Biochemist: The target is a bacterial cytokinin riboside 5'-monophosphate phosphoribohydrolase.

Target sequence: MSEAEHKEALRHESWRVFRIMSEFVDAIDTMTRIEPAVSVFGSARTPPEDRYYQLAVDCGRKLVKKDFAVITGGGPGIMEAANKGAIEADGTSVGLNISLPMEQMPNPYQNVELDFRYFFIRKVMFVKYARGFIIFPGGFGTMDEFFESLTLIQTLKIVPFPVVLVGSDFWSGLLDWMRKVMDEKFHTISPTDFDLFHLTDDVDEAVNIVYETHIGKRKVAESLPRFDHDEEVRTGEGTRGGIKPRKHGLSRRQHELGQDDQAI

Starting binder: DDDDEEEAKKTAKELKKLIKKIAGNDTDGFVKKLEELLENPTEKNFRELMFLALVKYRFADDKDLIKVLYMISKIYLLKR

Predicted complex (target, then binder):
């Protein structure tokens, strides 16, 4: 590389790094104010009349009733449905949108909108503020998020969170293949790796799994350490287990969070 | 140059101390990725280290995490 080309490359990288840092700081400032949250994933193609669209709307509504913000990728289909449910319940509805020319418009049910030029920053925001993942039927992007969540817990040893798959008619074939091929034939995963996620057809169960884990009543899995919510919350100051029990507060439940009960 | 290399090493030492403050004994994965960035300052290694910091230490104080991101960025630019 010539000296002139090298100097130009460094100038370009300095501006790129500055833009990355700016995007992180803006996102962190916004997302810190809306936690705790749950990330909901699924197909961008699911039409409103589909059973899973309707279940995702119900999921978003029920998450808000448990004092979670709802995070999606901001697109149509399942993402739109979950955001719609959150809005209908007067909750915090977050879209982590992609800032690309010719990308799809953000769905109309977001009262917190973030736009990301840098995809890896967006991927951080799905995880950092989430107390769980609820994953409806979807395509490759949905699979990417599902398997990334398992890798984070299993390989990177992050503090675990529940991963809940909704829709046995969609997911069972994949899970059977993982058991027979990845586990039993090739031994590239272990039987206990199936403890890292849940499968259900019941949105109430999905929401309850995440909620009970969040408040310390449920482990993510028996093979993982129990999250002691008092001691571990102290080490994560400011993000202390997330949700405070509503039944013990004035009308507050998260009265500080209650400023979102009207609108953004 | 020699000043950049020295400053990068100094920043890496400070970053390791901050991570130990944040994470106690849970630092080996981060330190390994940091050494990879120091040896090979690619955009990929830079992004992976930032991702790891924010995801693995997601419950740490946000001011500390922003300082971590700053130090990673500084090391990357000095080594590049």
């Amino acid at each position: 590389m010539s000296e002139a080309e090298h100097k130009e490359a460094l100038r370009h990288e300095s501006w790129r790094v500055f833009r990355i840092m700016s995007e992180f700081v803006d996102a962190i400032d916004t997302m810190t104010r809306i936690e705790p949250a749950v990330s909901v994933f699924g197909s961008a193609r699911t039409p409103p009349e589909d059973r899973y669209y309707q279940l995702a709307v119900d999921c978003g509504r029920k998450l808000v009733k448990k004092d979670f913000a709802v995070i999606t990728g901001g697109g149509p289909g399942i993402m739109e449905a979950a955001n719609k449910g959150a809005i209908e319940a007067d909750g915090t509805s977050v879209g982590l949108n992609i800032s690309l020319p010719m990308e799809q418009m953000p769905n109309p049910y977001q009262n917190v909108e973030l736009d990301f030029r840098y995809f890896f920053i967006r991927k951080v925001m799905f995880v950092k503020y989430a107390r769980g993942f609820i994953i409806f039927p979807g395509g490759f992007g949905t699979m990417d998020e599902f398997f990334e969540s398992l890798t984070l817990i299993q390989t990177l040893k992050i503090v675990p969170f529940p991963v809940v798959l909704v829709g046995s008619d969609f997911w069972s074939g994949l899970l059977d293949w993982m058991r027979k091929v990845m586990d039993e034939k090739f031994h590239t995963i272990s039987p206990t790796d199936f403890d890292l996620f849940h499968l259900t057809d019941d949105v109430d169960e999905a929401v309850n799994i995440v909620y009970e884990t969040h408040i310390g009543k449920r482990k993510v899995a028996e093979s993982l350490p129990r999250f002691d919510h008092d001691e571990e919350v102290r080490t994560g100051e400011g993000t202390r287990g997330g949700i405070k029990p509503r039944k013990h507060g004035l009308s507050r439940r998260q009265h500080e969070l209650g400023q979102d009960d009207q609108a953004i | 140059d020699d000043d950049d290399e020295e400053e990068a090493k100094k920043t890496a030492k400070e970053l390791k101390k901050l991570i130990k403050k944040i994470a106690g004994n849970d630092t080996d994965g981060f330190v390994k990725k940091l050494e990879e960035l120091l040896e090979n300052p690619t955009e990929k290694n830079f992004r992976e280290l930032m991702f790891l910091a924010l995801v693995k230490y997601r419950f740490a104080d946000d001011k500390d995490l922003i300082k971590v991101l700053y130090m990673i960025s500084k090391i990357y630019l000095l080594k590049r």

Structural biologist: Every structure and change in binding here is computed, not measured.

Biochemist: Step one edits the binder with F46M and K56F. Is predicted binding stronger or weaker?

Structural biologist: Much weaker, with no reliable pose. In the starting design, our baseline, F46 rests on target V17, while K56 touches target I158 and hydrogen-bonds to the backbone of L156 and K157. Phenylalanine's side chain cannot make those bonds, but either edit could be responsible.

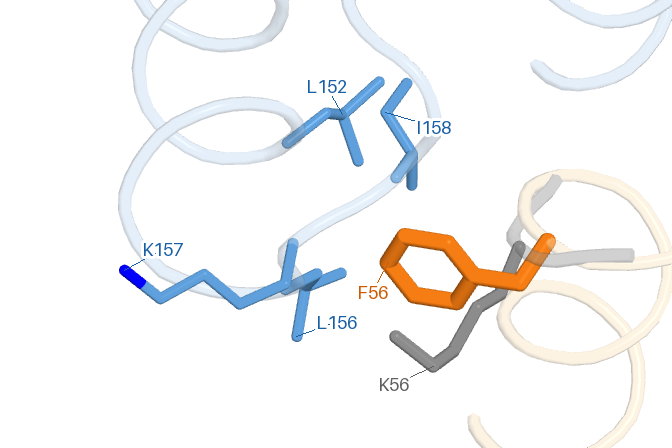
K56F on the baseline pose near target L156, K157 and I158, with the old side chain gray, the new one orange and target residues blue. These views use one predicted model apiece and draw its polar contacts as dashes; some don't hold up in repeat predictions, and the text doesn't count them.

Biochemist: With D62P, does modelled binding go up, down or stay flat?

Structural biologist: Sharply down, and the model cannot place the binder confidently. D62, in the binder's fourth helix, touches target I28, hydrogen-bonds to T32 and forms a salt bridge with K128. Proline offers neither polar interaction and may distort the helix.

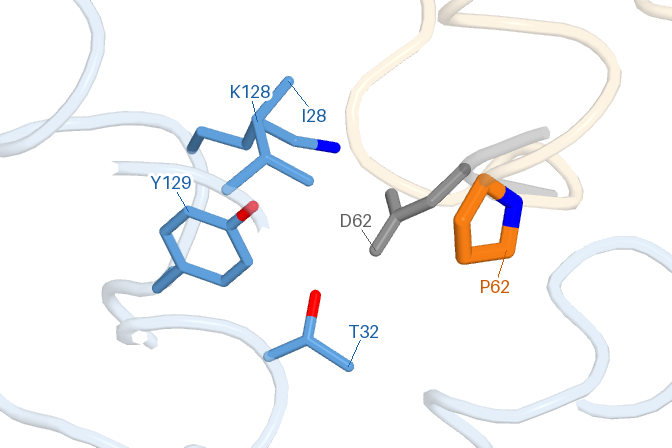
D62P on the baseline pose near target I28, T32 and K128.

Biochemist: How do R47Q and F59Y affect affinity?

Structural biologist: Predicted affinity decreases. Binder residue 47 still meets target F120, and loop residue 59 still meets V159. The pose shifts, though: binder L52 trades target L156 for K157, and K56 loses I158 and rearranges its bonding to K157. Neither edit can be singled out.

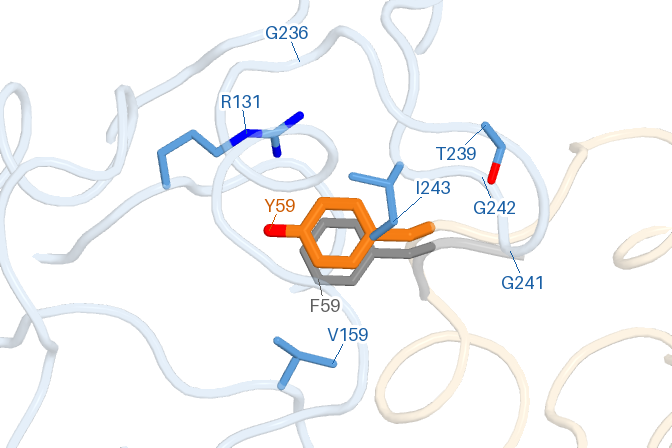
F59Y near target R131, V159 and I243.

Biochemist: R47E with L52F: stronger or weaker?

Structural biologist: Stronger in the prediction, so both enter the baseline. In the binder's third helix, E47 keeps arginine's contact with target F120 and adds a salt bridge to R16. F52 lies against target L156, as leucine did. The pose shifts, and binder M50 also reaches F120. The new charge pairing plausibly helps, but the edits share the credit.

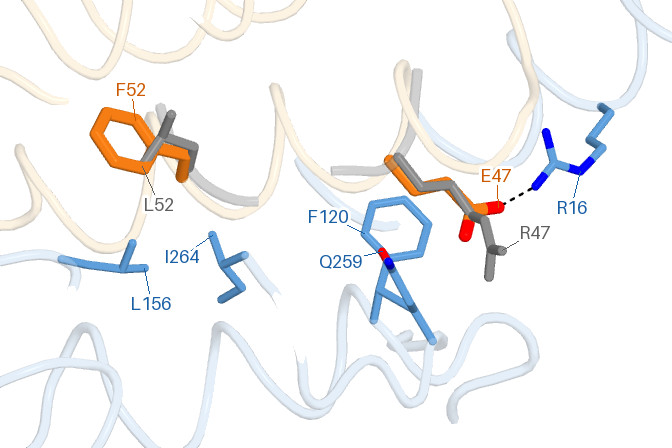
R47E and L52F with target R16, F120 and L156.

Biochemist: Up, down or flat for E43M?

Structural biologist: Computed binding goes up, and M43 is carried forward. The glutamate sat near target E13, another negative charge. Methionine keeps the contact with target R16 and probably relieves that repulsion. As the pose adjusts, binder F46 gains target I20, L54 gains K128 and S73 gains M21, while M50 leaves I20 and F120, and Y76 stops packing against E13.

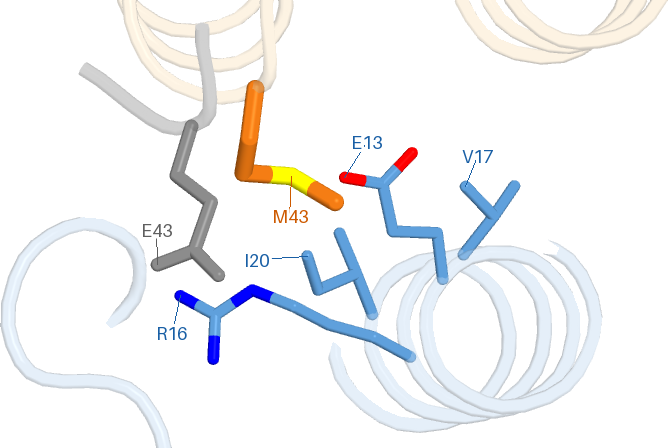
E43M near target E13, R16 and I20.

Biochemist: What does L54Q do to affinity?

Structural biologist: Predicted affinity falls steeply, and no dependable pose emerges. L54, in the binder's third helix, nestles against target F24, V124 and K128. That largely greasy patch probably accommodates a polar amide poorly.

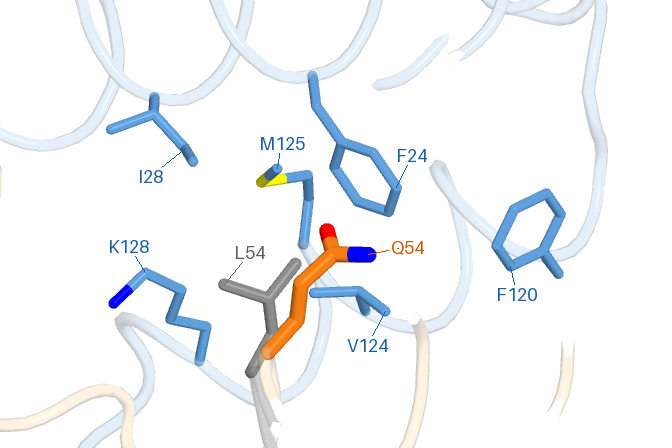
L54Q on the baseline pose near target F24, V124 and K128.

Biochemist: Is the A23D variant stronger or weaker?

Structural biologist: It is predicted to bind more weakly. Neither alanine nor aspartate at this position in the binder's first helix touches the target consistently, so the contacts don't explain it.

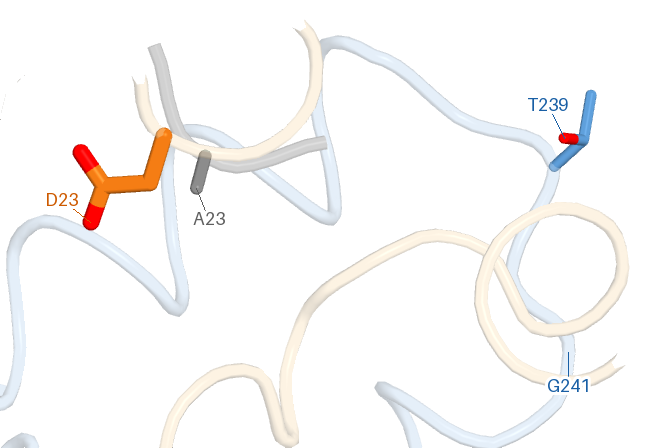
A23D with target T239 and G241.

Biochemist: Which way does K56E move binding?

Structural biologist: Far down in the model, with no convincing pose. Binder K56 can donate hydrogen bonds to the backbone carbonyls of target L156 and K157. Glutamate cannot, and its negative charge would likely be unwelcome beside those oxygens.

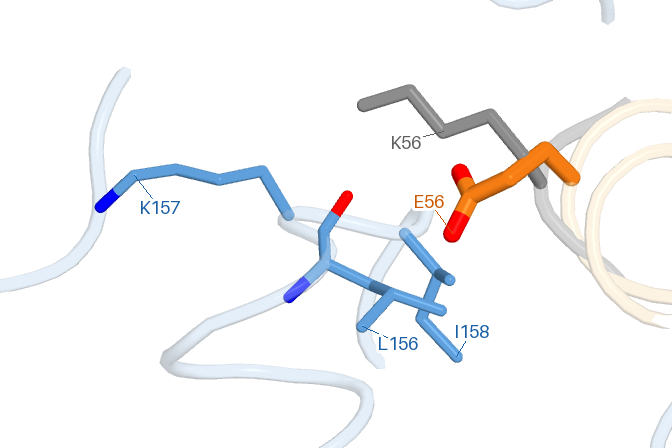
K56E on the baseline pose near target L156, K157 and I158.

Biochemist: And the effect of M43W with F59W on affinity?

Structural biologist: A large predicted decrease. Binder W43 keeps target R16 and adds I20, while W59 keeps V159 and I243 and swaps G242 for R131. But the pose moves, and binder F46 loses target I20, L54 loses K128 and I66 loses I28. One or both bulky rings may push the binder out of its fit.

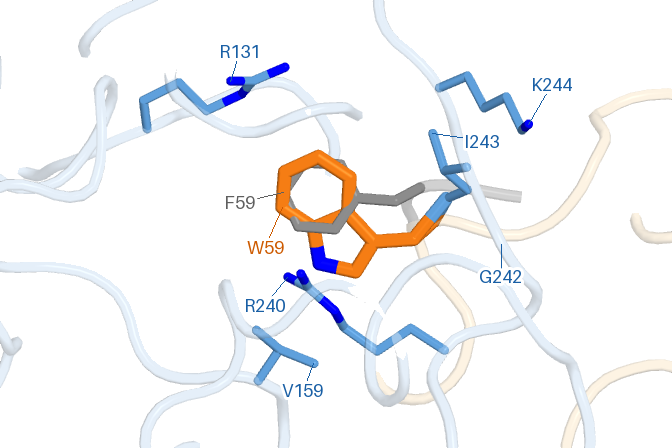
F59W near target R131, V159 and I243.

Biochemist: Stronger or weaker with R58P?

Structural biologist: Much weaker, the model says. R58, in a binder loop, lies against target K128, bonds to it through its own backbone, and hydrogen-bonds to the backbone of A130 and V159. Proline makes no lasting contact, and in the shifted pose binder F46 leaves target V17 and F52 leaves L156. Arginine's network seems well worth its proximity to the positive target R131.

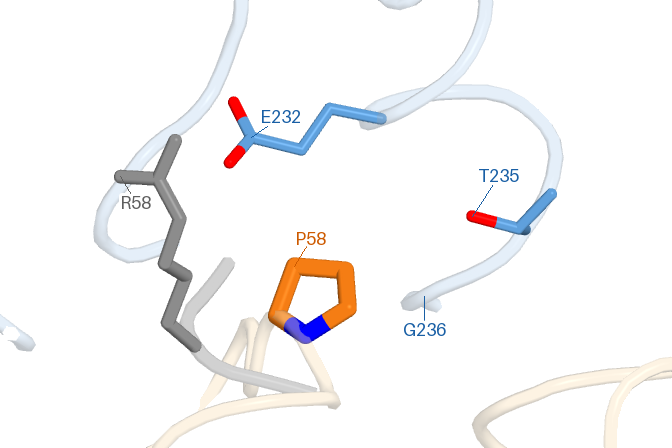
R58P, with the old binder laid onto the new pose, near target E232, T235 and G236.

Biochemist: Does F46N send binding up, down or nowhere?

Structural biologist: Steeply down in the prediction, leaving the pose uncertain. Binder F46 covers V17 and I20 on a target helix. A small, polar asparagine is presumably a poor cover for those hydrophobic side chains.

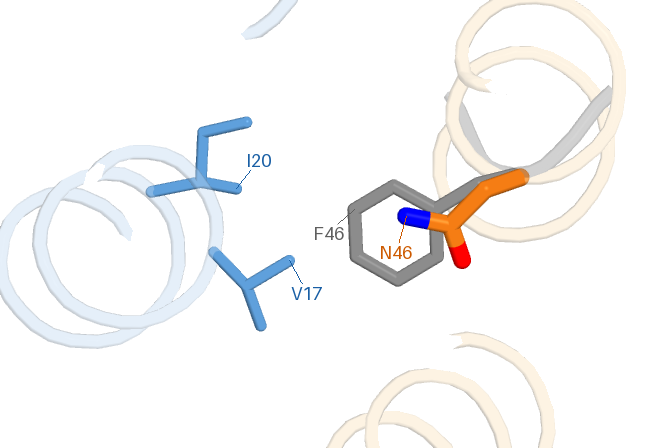
F46N on the baseline pose near target V17 and I20.

Biochemist: How does affinity respond to L54Y with Y76H?

Structural biologist: Computed affinity drops greatly, without a trustworthy pose. Tyrosine may be too bulky or polar for leucine's place against target F24, V124 and K128. Histidine, being shorter, may miss binder Y76's hydrogen bond to target E13 and its contact with V17. Either could account for the loss.

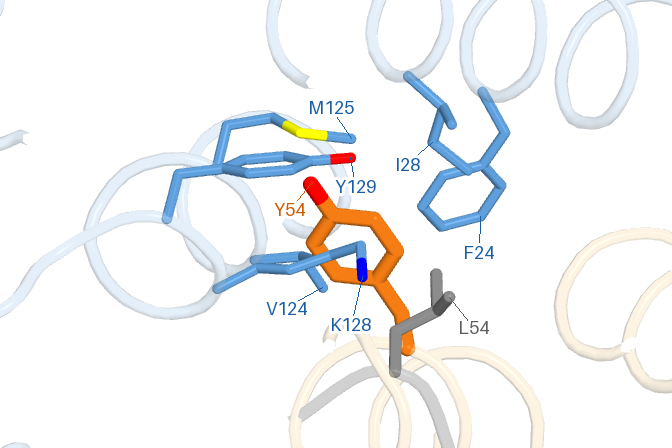
L54Y on the baseline pose near target F24, V124 and K128.

Biochemist: Would K56Q bind more strongly or more weakly?

Structural biologist: Far more weakly, by prediction, and the binder finds no assured position. Glutamine can donate hydrogen bonds, but it is shorter than lysine and uncharged, so it may serve the backbone of target L156 and K157 less well.

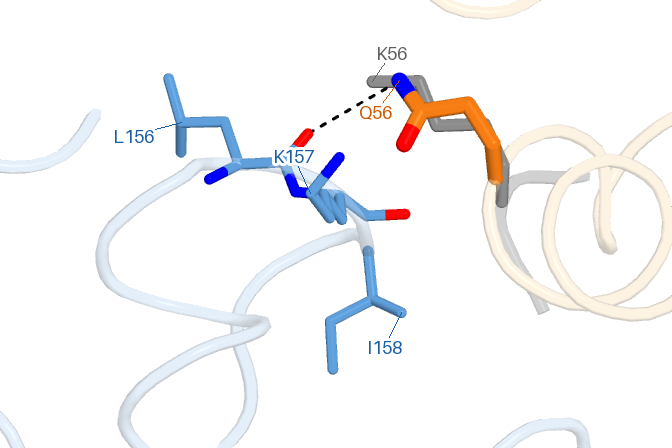
K56Q near target L156, K157 and I158.

Biochemist: L54M: up, down or flat?

Structural biologist: Predicted binding goes up, and M54 joins the baseline. It keeps leucine's contacts with target F24, V124 and K128 and also reaches I28. Binder M50 regains target I20 and F120, although V55 loses L152 and I158. A flexible, unbranched hydrophobic chain seems to suit this patch, consistent with the losses for glutamine and the tyrosine-containing pair.

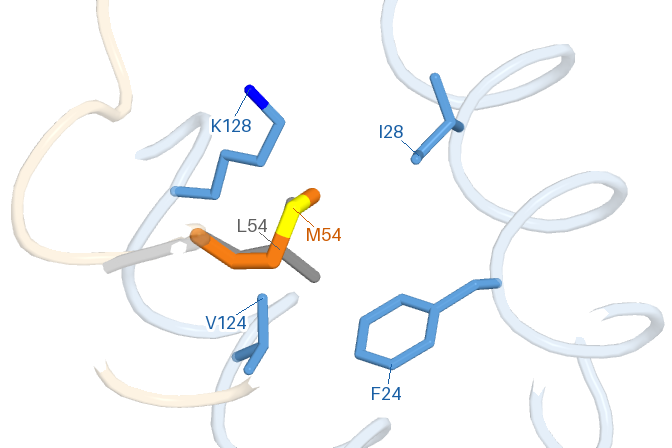
L54M with target F24, I28, V124 and K128.

Biochemist: What does K56Q do to affinity on this baseline?

Structural biologist: Modelled affinity decreases, though less severely than before. Q56 touches target L156 but loses lysine's backbone hydrogen bonds to L156 and K157, and binder F52 loses its contact with L156. That supports the inference that those bonds matter.

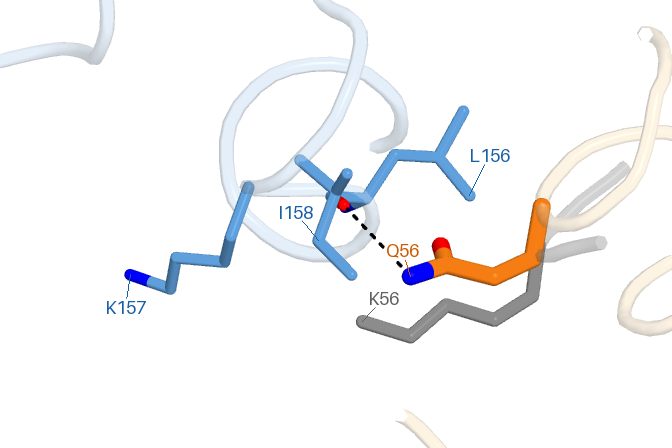
K56Q in the M54 binder, near target L156, K157 and I158.

Biochemist: Which design is best overall?

Structural biologist: The one carrying E43M, R47E, L52F and L54M. It is predicted to bind far better than the start, with a confidently modelled interface.

Final binder: DDDDEEEAKKTAKELKKLIKKIAGNDTDGFVKKLEELLENPTMKNFEELMFFAMVKYRFADDKDLIKVLYMISKIYLLKR

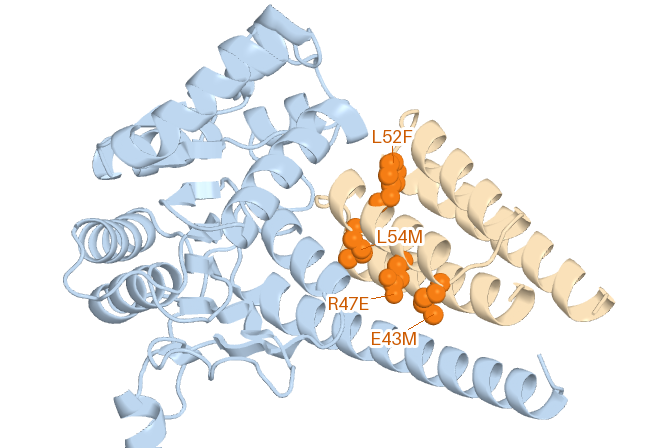
The final complex, with the target pale blue, the binder pale orange and side chains that differ from the start as orange spheres.

Biochemist: What does this target want from a binder?

Structural biologist: The predictions favor a hydrophobic face on the binder's third helix: aromatic F46 over target V17 and I20, and flexible M54 against F24, I28 and V124. Binder M50, F51, V55, L69 and L77 extend that surface, though no step tests them.

Around it, they favor specific polar partners: binder K56 and R58 for the target's backbone, and D62 for target T32 and K128. Near target E13 and R16, uncharged M43 is preferred to glutamate, while binder E47 pairs with R16, its benefit seen only together with F52.

They argue against polar amides at binder positions 46 and 54, replacing the lysine at 56, proline at 58 or 62, aspartate at 23, and tryptophans at 43 and 59 together.